# Shaping a helical minibinder against O-acetyl-ADP-ribose deacetylase

The starting design is a 76-residue minibinder that lays its first helix across a helical patch of a bacterial O-acetyl-ADP-ribose deacetylase. All structures and outcomes described here are computed, and none is measured.

Target sequence: MRCKVKNAIVELCRGDITLQDVDALVNAANRRLAGGGGVDGAIHRRGGPAIMRETAEKYPDGCPTGSAVITSAGSLSARHVIHAVGPVWSGGDRGEPDLLAGAYRRCLELAVENQCESIAFPALSAGAYRYPMDQAARIAVAAVISFLEAHGRPNLVRFVLFDDGAYGAFSAALEAYGVA

Starting binder sequence: MNKEELKKDADRLEAFVLLFLIKKSYGFDTEKVKKQVRKLVDNMTNKYGEEFEEVFKERFKNKGETPKEVIEIIYK

The two are predicted to dock like this:
Amino acid sequence: MRCKVKNAIVELCRGDITLQDVDALVNAANRRLAGGGGVDGAIHRRGGPAIMRETAEKYPDGCPTGSAVITSAGSLSARHVIHAVGPVWSGGDRGEPDLLAGAYRRCLELAVENQCESIAFPALSAGAYRYPMDQAARIAVAAVISFLEAHGRPNLVRFVLFDDGAYGAFSAALEAYGVA
Amino acid sequence: MNKEELKKDADRLEAFVLLFLIKKSYGFDTEKVKKQVRKLVDNMTNKYGEEFEEVFKERFKNKGETPKEVIEIIYK
């Protein structure tokens, strides 16, 4: 699925985020930047040890929830990895919506600051962090739409979604905003 | 009453309210999205009458914090 927001393209696809040929890949990171499973594990396996060396050197105190930090991409096709820390779902009354939107916003700011014309996101917080997929998708899409309407960049934002459930949730969010 | 249509309209209203809140938190212009929210509220009020009040309670009030700005748009 492809949509226009101002002069930018928002895409949805099924697939492996580590294989995306974009300027910036977003990692689903933890606060310690210590690696893990899922997207995080796949990025470090395919990208190689240089990424973890860089996070350890540049960000010894990690990255706060609701934010993101940037590194090189090692052996990945991207120029950068942006390590985003989404909230762990605790029922929705501990600021999770603002933290999730903040993580997306910080990724987009870092992409623009580093002259990235394209960025690929996973579904932050929706896997092991248990954020309800429909709600997470709506926040993700709103954060991207609001940023693109204000800044017009990056020129390409791709959501790379692992399964049909996530794809359906992000598709429904785009349709609700009237961009699809 | 078509419950499926009501659900779709409610989902759309909730999405635009979220977009408004995000734009506001970023300090972006909100006038266009406010008009869209007002338009959706007017349409749903005309279509559903009292059932709209139930939707509002379920989707917005029960989320703990309905921001003043959203209340002002809806009750303008």

At the center, binder L18, L19 and I22 gather around target A142, with L19 also reaching I145, S146 and Y177. Toward one end, binder A15 and F16 rest on target Y177, while E14 forms a salt bridge with target R138. Toward the other, binder K23 pairs with target E149, Y26 lies against target R105, and the loop residue F28 covers target S146, A150 and H151.

Each variant is made from the working design, the best so far, and is compared with it.

## The middle of the first helix

The first variant changes F to Y at position 16, I to M at 22 and K to R at 23. It is strongly disfavored by the calculation. The original side chains touch target Y177, A142 and E149, respectively, but the variant cannot be placed reliably, so no single substitution can be blamed.

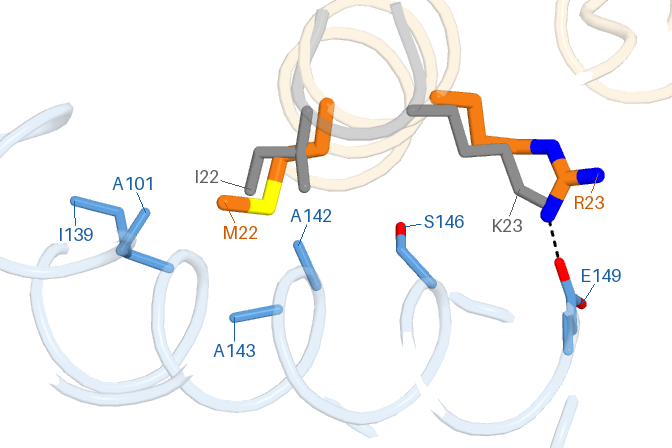
Binder I to M at 22 and K to R at 23 near target A142, S146 and E149, with old side chains gray, new ones orange and target residues blue. These views use one predicted model apiece and draw its polar contacts as dashes; some don't hold up in repeat predictions, and the text doesn't count them.

With F to H at position 16 alone, the modelled interface improves. Histidine rests on target Y177 as phenylalanine does, while binder A15 gains contact with target A176 and binder F28 leaves target H151. A smaller, more polar ring may let this part of the helix settle more comfortably. H16 is carried forward.

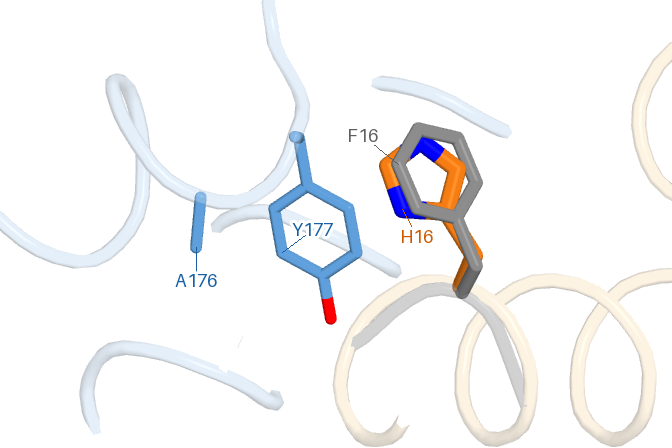
Binder F to H at position 16, beside target A176 and Y177.

Changing L to I at position 19 is predicted to diminish binding sharply. Isoleucine keeps target A142, I145 and Y177 but loses S146, and contacts gained by other binder residues do not compensate. It branches closer to the backbone than leucine, which probably gives it a poorer shape for this site.

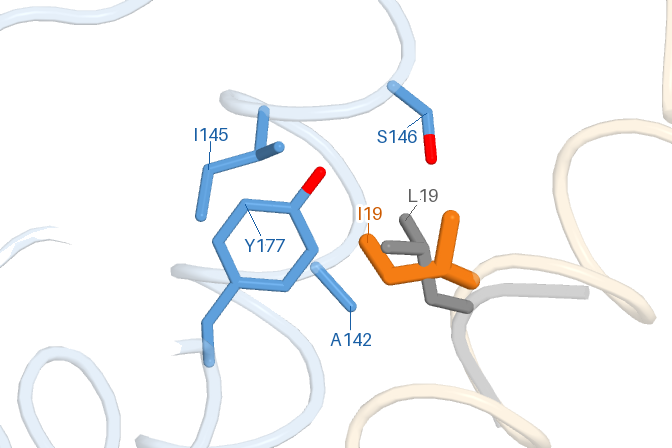
Binder L to I at position 19, among target A142, I145, S146 and Y177.

The predicted effect of L to Y at position 19 is also strongly negative. No dependable binding arrangement emerges. A rigid aromatic ring is plausibly too large for the space leucine fills between target A142 and Y177.

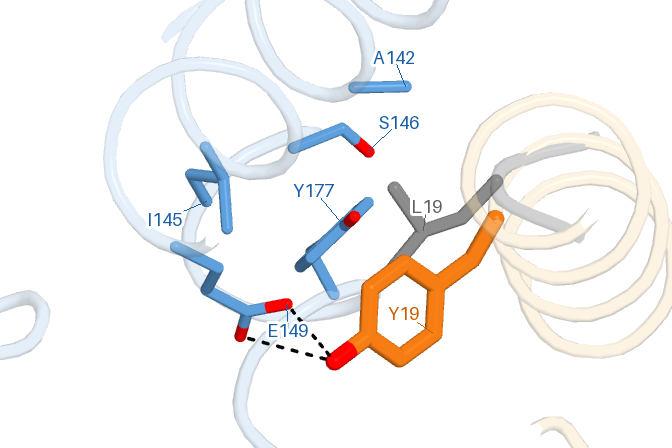
Binder L to Y at position 19, with target A142, I145, S146, E149 and Y177.

## The rim and its neighboring helices

A variant with R to A at position 12, N to E at 43 and Y to L at 75 is predicted to boost binding. Arginine packs against target A176, whereas alanine only grazes it, and binder L18 picks up contact with target A142. Positions 43 and 75 have no lasting contact with the target before or after. These contacts leave the gain unexplained, and all three substitutions enter the working design together.

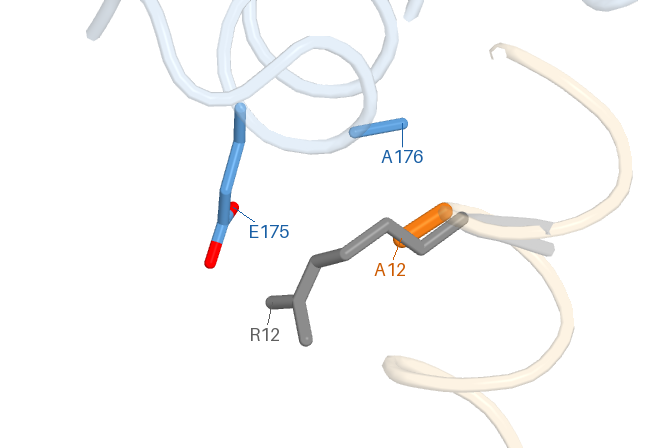
Binder R to A at position 12, near target E175 and A176.

When K to M at position 8, Y to R at 26 and K to R at 32 are combined, the modelled interface deteriorates severely. In the working design, K8 stays clear of the target, Y26 lies on target R105 and K32 brushes target E149. The variant has no trustworthy placement. Repulsion between the new R26 and target R105 is one possible cause.

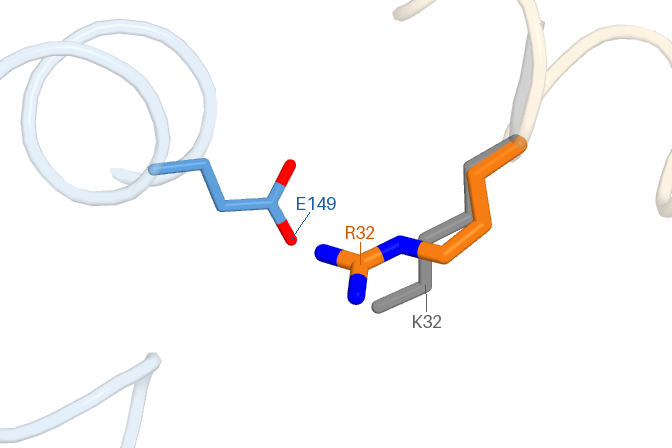
Binder K to R at position 32 near target E149, with the variant laid onto the earlier design's pose.

Predicted binding is essentially unchanged by A to R at position 12, L to M at 19 and F to E at 28. R12 regains packing on target A176 as binder A15 loses it. Flexible methionine reaches the same target residues as leucine, including S146. E28 forms a salt bridge with target R105 and a hydrogen bond to S146. Gains and losses may cancel, and the working design stays as it is.

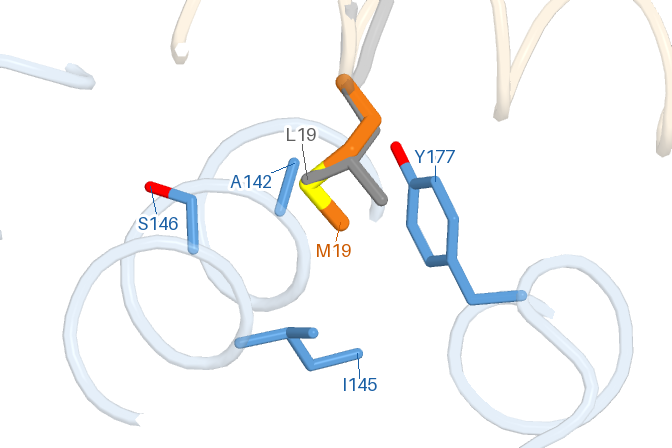
Binder L to M at position 19, among target A142, I145, S146 and Y177.

## Around target R138 and A142

The next variant carries D to E at position 11, H to F at 16 and K to A at 32. Predicted binding is greatly reduced. Binder D11 forms a salt bridge with target R138, but the longer glutamate merely packs against it, suggesting that reach matters as well as charge. F16 still touches target Y177 but undoes an earlier gain, and A32 gives up a faint contact with target E149.

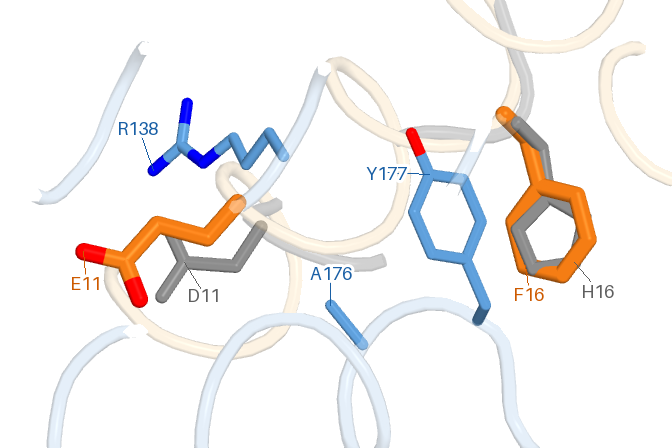
Binder D to E at 11 and H to F at 16, with target R138, A176 and Y177.

The calculation heavily disfavors A to E at position 12, I to V at 22 and R to K at 59. In the working design, I22 touches both target A101 and A142, while the shorter valine reaches only A142. Position 12 still just skims target A176, and position 59 makes no persistent contact. Lost packing at 22 may contribute, though it is not tested alone.

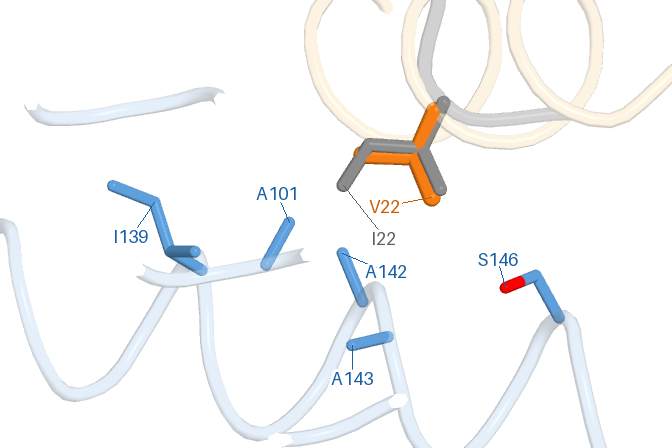
Binder I to V at position 22, with target A101, I139, A142, A143 and S146.

On its own, D to F at position 11 has a large negative predicted effect. The ring packs on target R138 and A176, but the salt bridge disappears, and binder A15 loses A176 as binder A12 gains it. Nonpolar contact appears to be a poor replacement for the charge pair, which both glutamate and phenylalanine fail to keep.

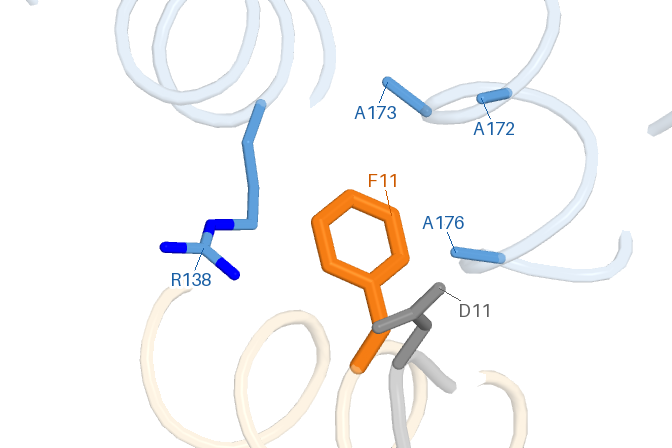
Binder D to F at position 11, with target R138, A172, A173 and A176.

## The loop and the face near target R105

Predicted binding is improved by F to E at position 28, now made alone. Phenylalanine simply packs on target S146 and A150. Glutamate keeps A150, hydrogen-bonds to S146 and forms a salt bridge with R105, so it seems better matched to these polar neighbors. E28 joins the working design. Its benefit was probably masked earlier by the accompanying substitutions at 12 and 19.

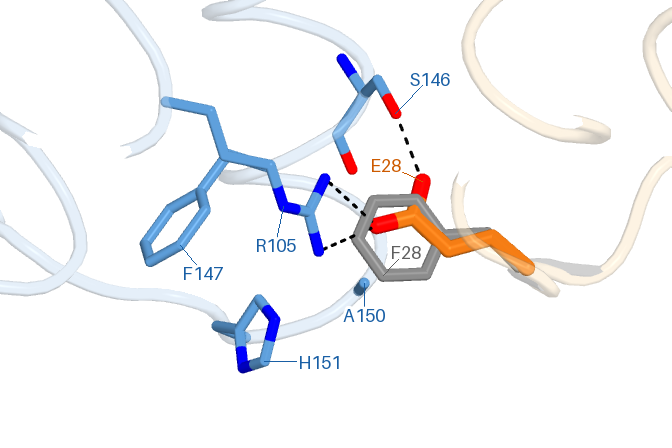
Binder F to E at position 28, with target R105, S146, A150 and H151.

The modelled interface deteriorates with Y to F at position 26, K to E at 32 and V to L at 55. F26 keeps target R105 and adds A101, while position 55 remains out of contact. In the working design, K32 now forms a salt bridge with target E149. Reversing its charge removes that pair, a likely cost, and binder L18 also loses target A142.

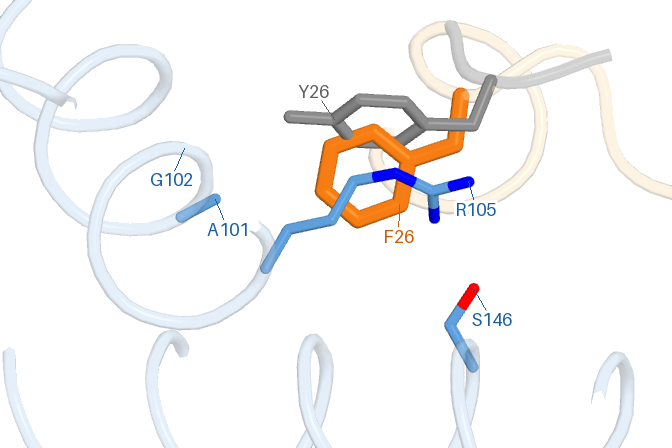
Binder Y to F at position 26, with target A101, G102, R105 and S146.

## Along the length of the binding helix

Combining A to G at position 12, A to R at 15 and L to A at 19 is predicted to diminish binding drastically. The calculation finds no convincing way to seat this variant. Each substitution carries a risk: glycine tends to destabilize helices, arginine may crowd the close approach of A15 to target A176 and Y177, and alanine removes most of the central leucine's packing surface.

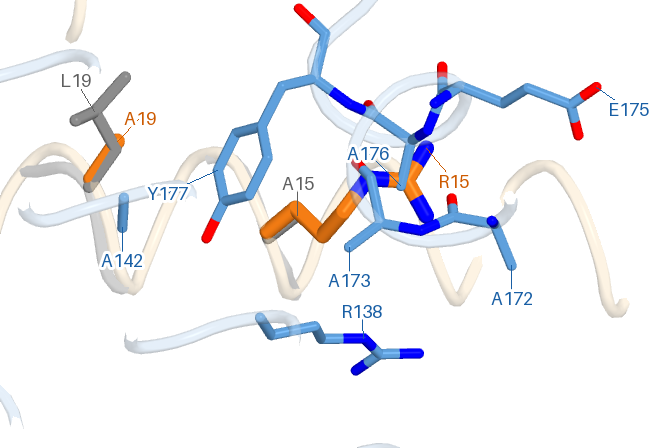
Binder L to A at 19 and A to R at 15 near target A142, A176 and Y177, with the variant laid onto the earlier design's pose.

For L to T at position 18, E to M at 28 and K to Y at 32, predicted binding is much reduced. T18 keeps target R138 and I139 but loses A142. M28 retains only packing on target S146, and Y32 leaves target E149, so the salt bridges from both positions vanish. Binder H16 also loses target Y177, suggesting that the disturbance spreads along the helix.

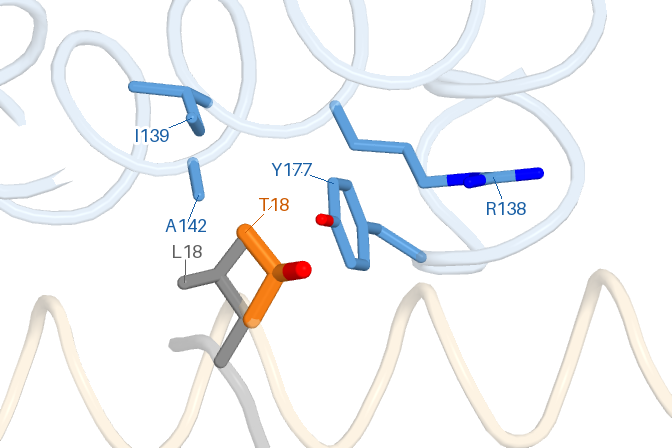
Binder L to T at position 18, with target R138, I139, A142 and Y177.

A variant with A to R at position 12, H to F at 16 and M to L at 44 is disfavored by the calculation. R12 adds a hydrogen bond to the backbone of target A176, F16 stays on target Y177, and position 44 remains away from the target. However, binder A15 loses A176 and binder K32 loses its salt bridge with target E149. An extra hydrogen bond does not guarantee a better modelled interface.

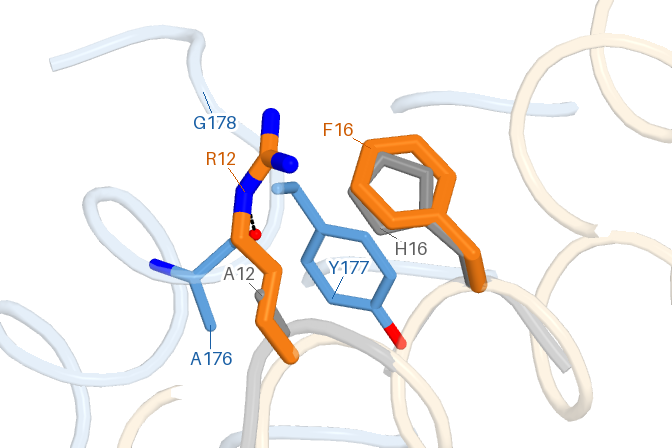
Binder H to F at 16 and A to R at 12, beside target A176, Y177 and G178.

With H to F at position 16, K to E at 23 and Y to I at 26, the predicted effect is strongly negative. F16 and I26 keep their respective target partners, Y177 and R105. E23 loses the salt bridge to target E149 and hardly reaches S146, and binder E28 loses its hydrogen bond to S146. Placing an acid near E149 probably adds to the cost of restoring F16.

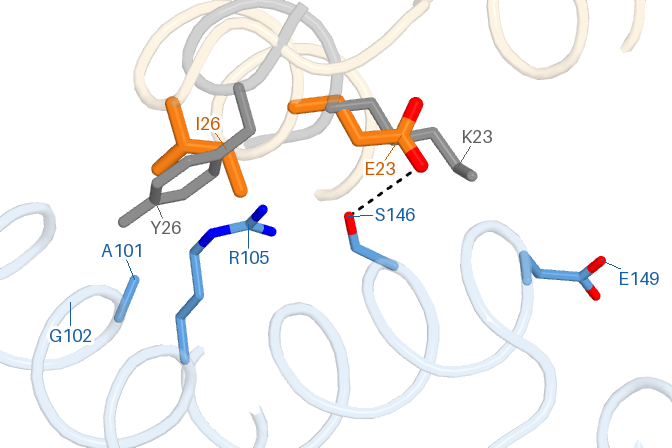
Binder Y to I at 26 and K to E at 23, with target A101, R105, S146 and E149.

## What the target asks of a binder

The best design carries R to A at position 12, F to H at 16, F to E at 28, N to E at 43 and Y to L at 75. Its interface is confidently modelled, and its predicted binding is greatly improved over the start.

Final binder sequence: MNKEELKKDADALEAHVLLFLIKKSYGEDTEKVKKQVRKLVDEMTNKYGEEFEEVFKERFKNKGETPKEVIEIILK

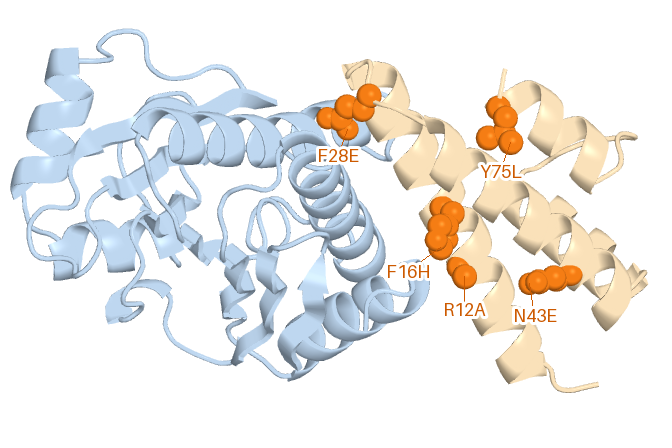
The final complex, with the target pale blue, the binder pale orange and side chains that differ from the start as orange spheres.

The predictions favor a nonpolar center of binder L18, L19 and I22 around target A142. Leucine fits position 19, where isoleucine and tyrosine fare badly and methionine may be tolerated. Beside target A176 and Y177, they favor histidine over phenylalanine at binder position 16, with small alanines at 12 and 15, although the alanines are never tested singly.

Around that center, the predictions favor complementary charges: binder D11 and E14 for target R138, binder E28 for target R105 and S146, and binder K23 and K32 for target E149. Binder Y26 adds packing on R105. Single substitutions support D11 and E28 directly, while the case for the lysines rests on combined changes, and E14 is never varied. The calculations argue against shrinking the central side chains, setting like charges against R105 or E149, and trading a salt bridge for nonpolar bulk.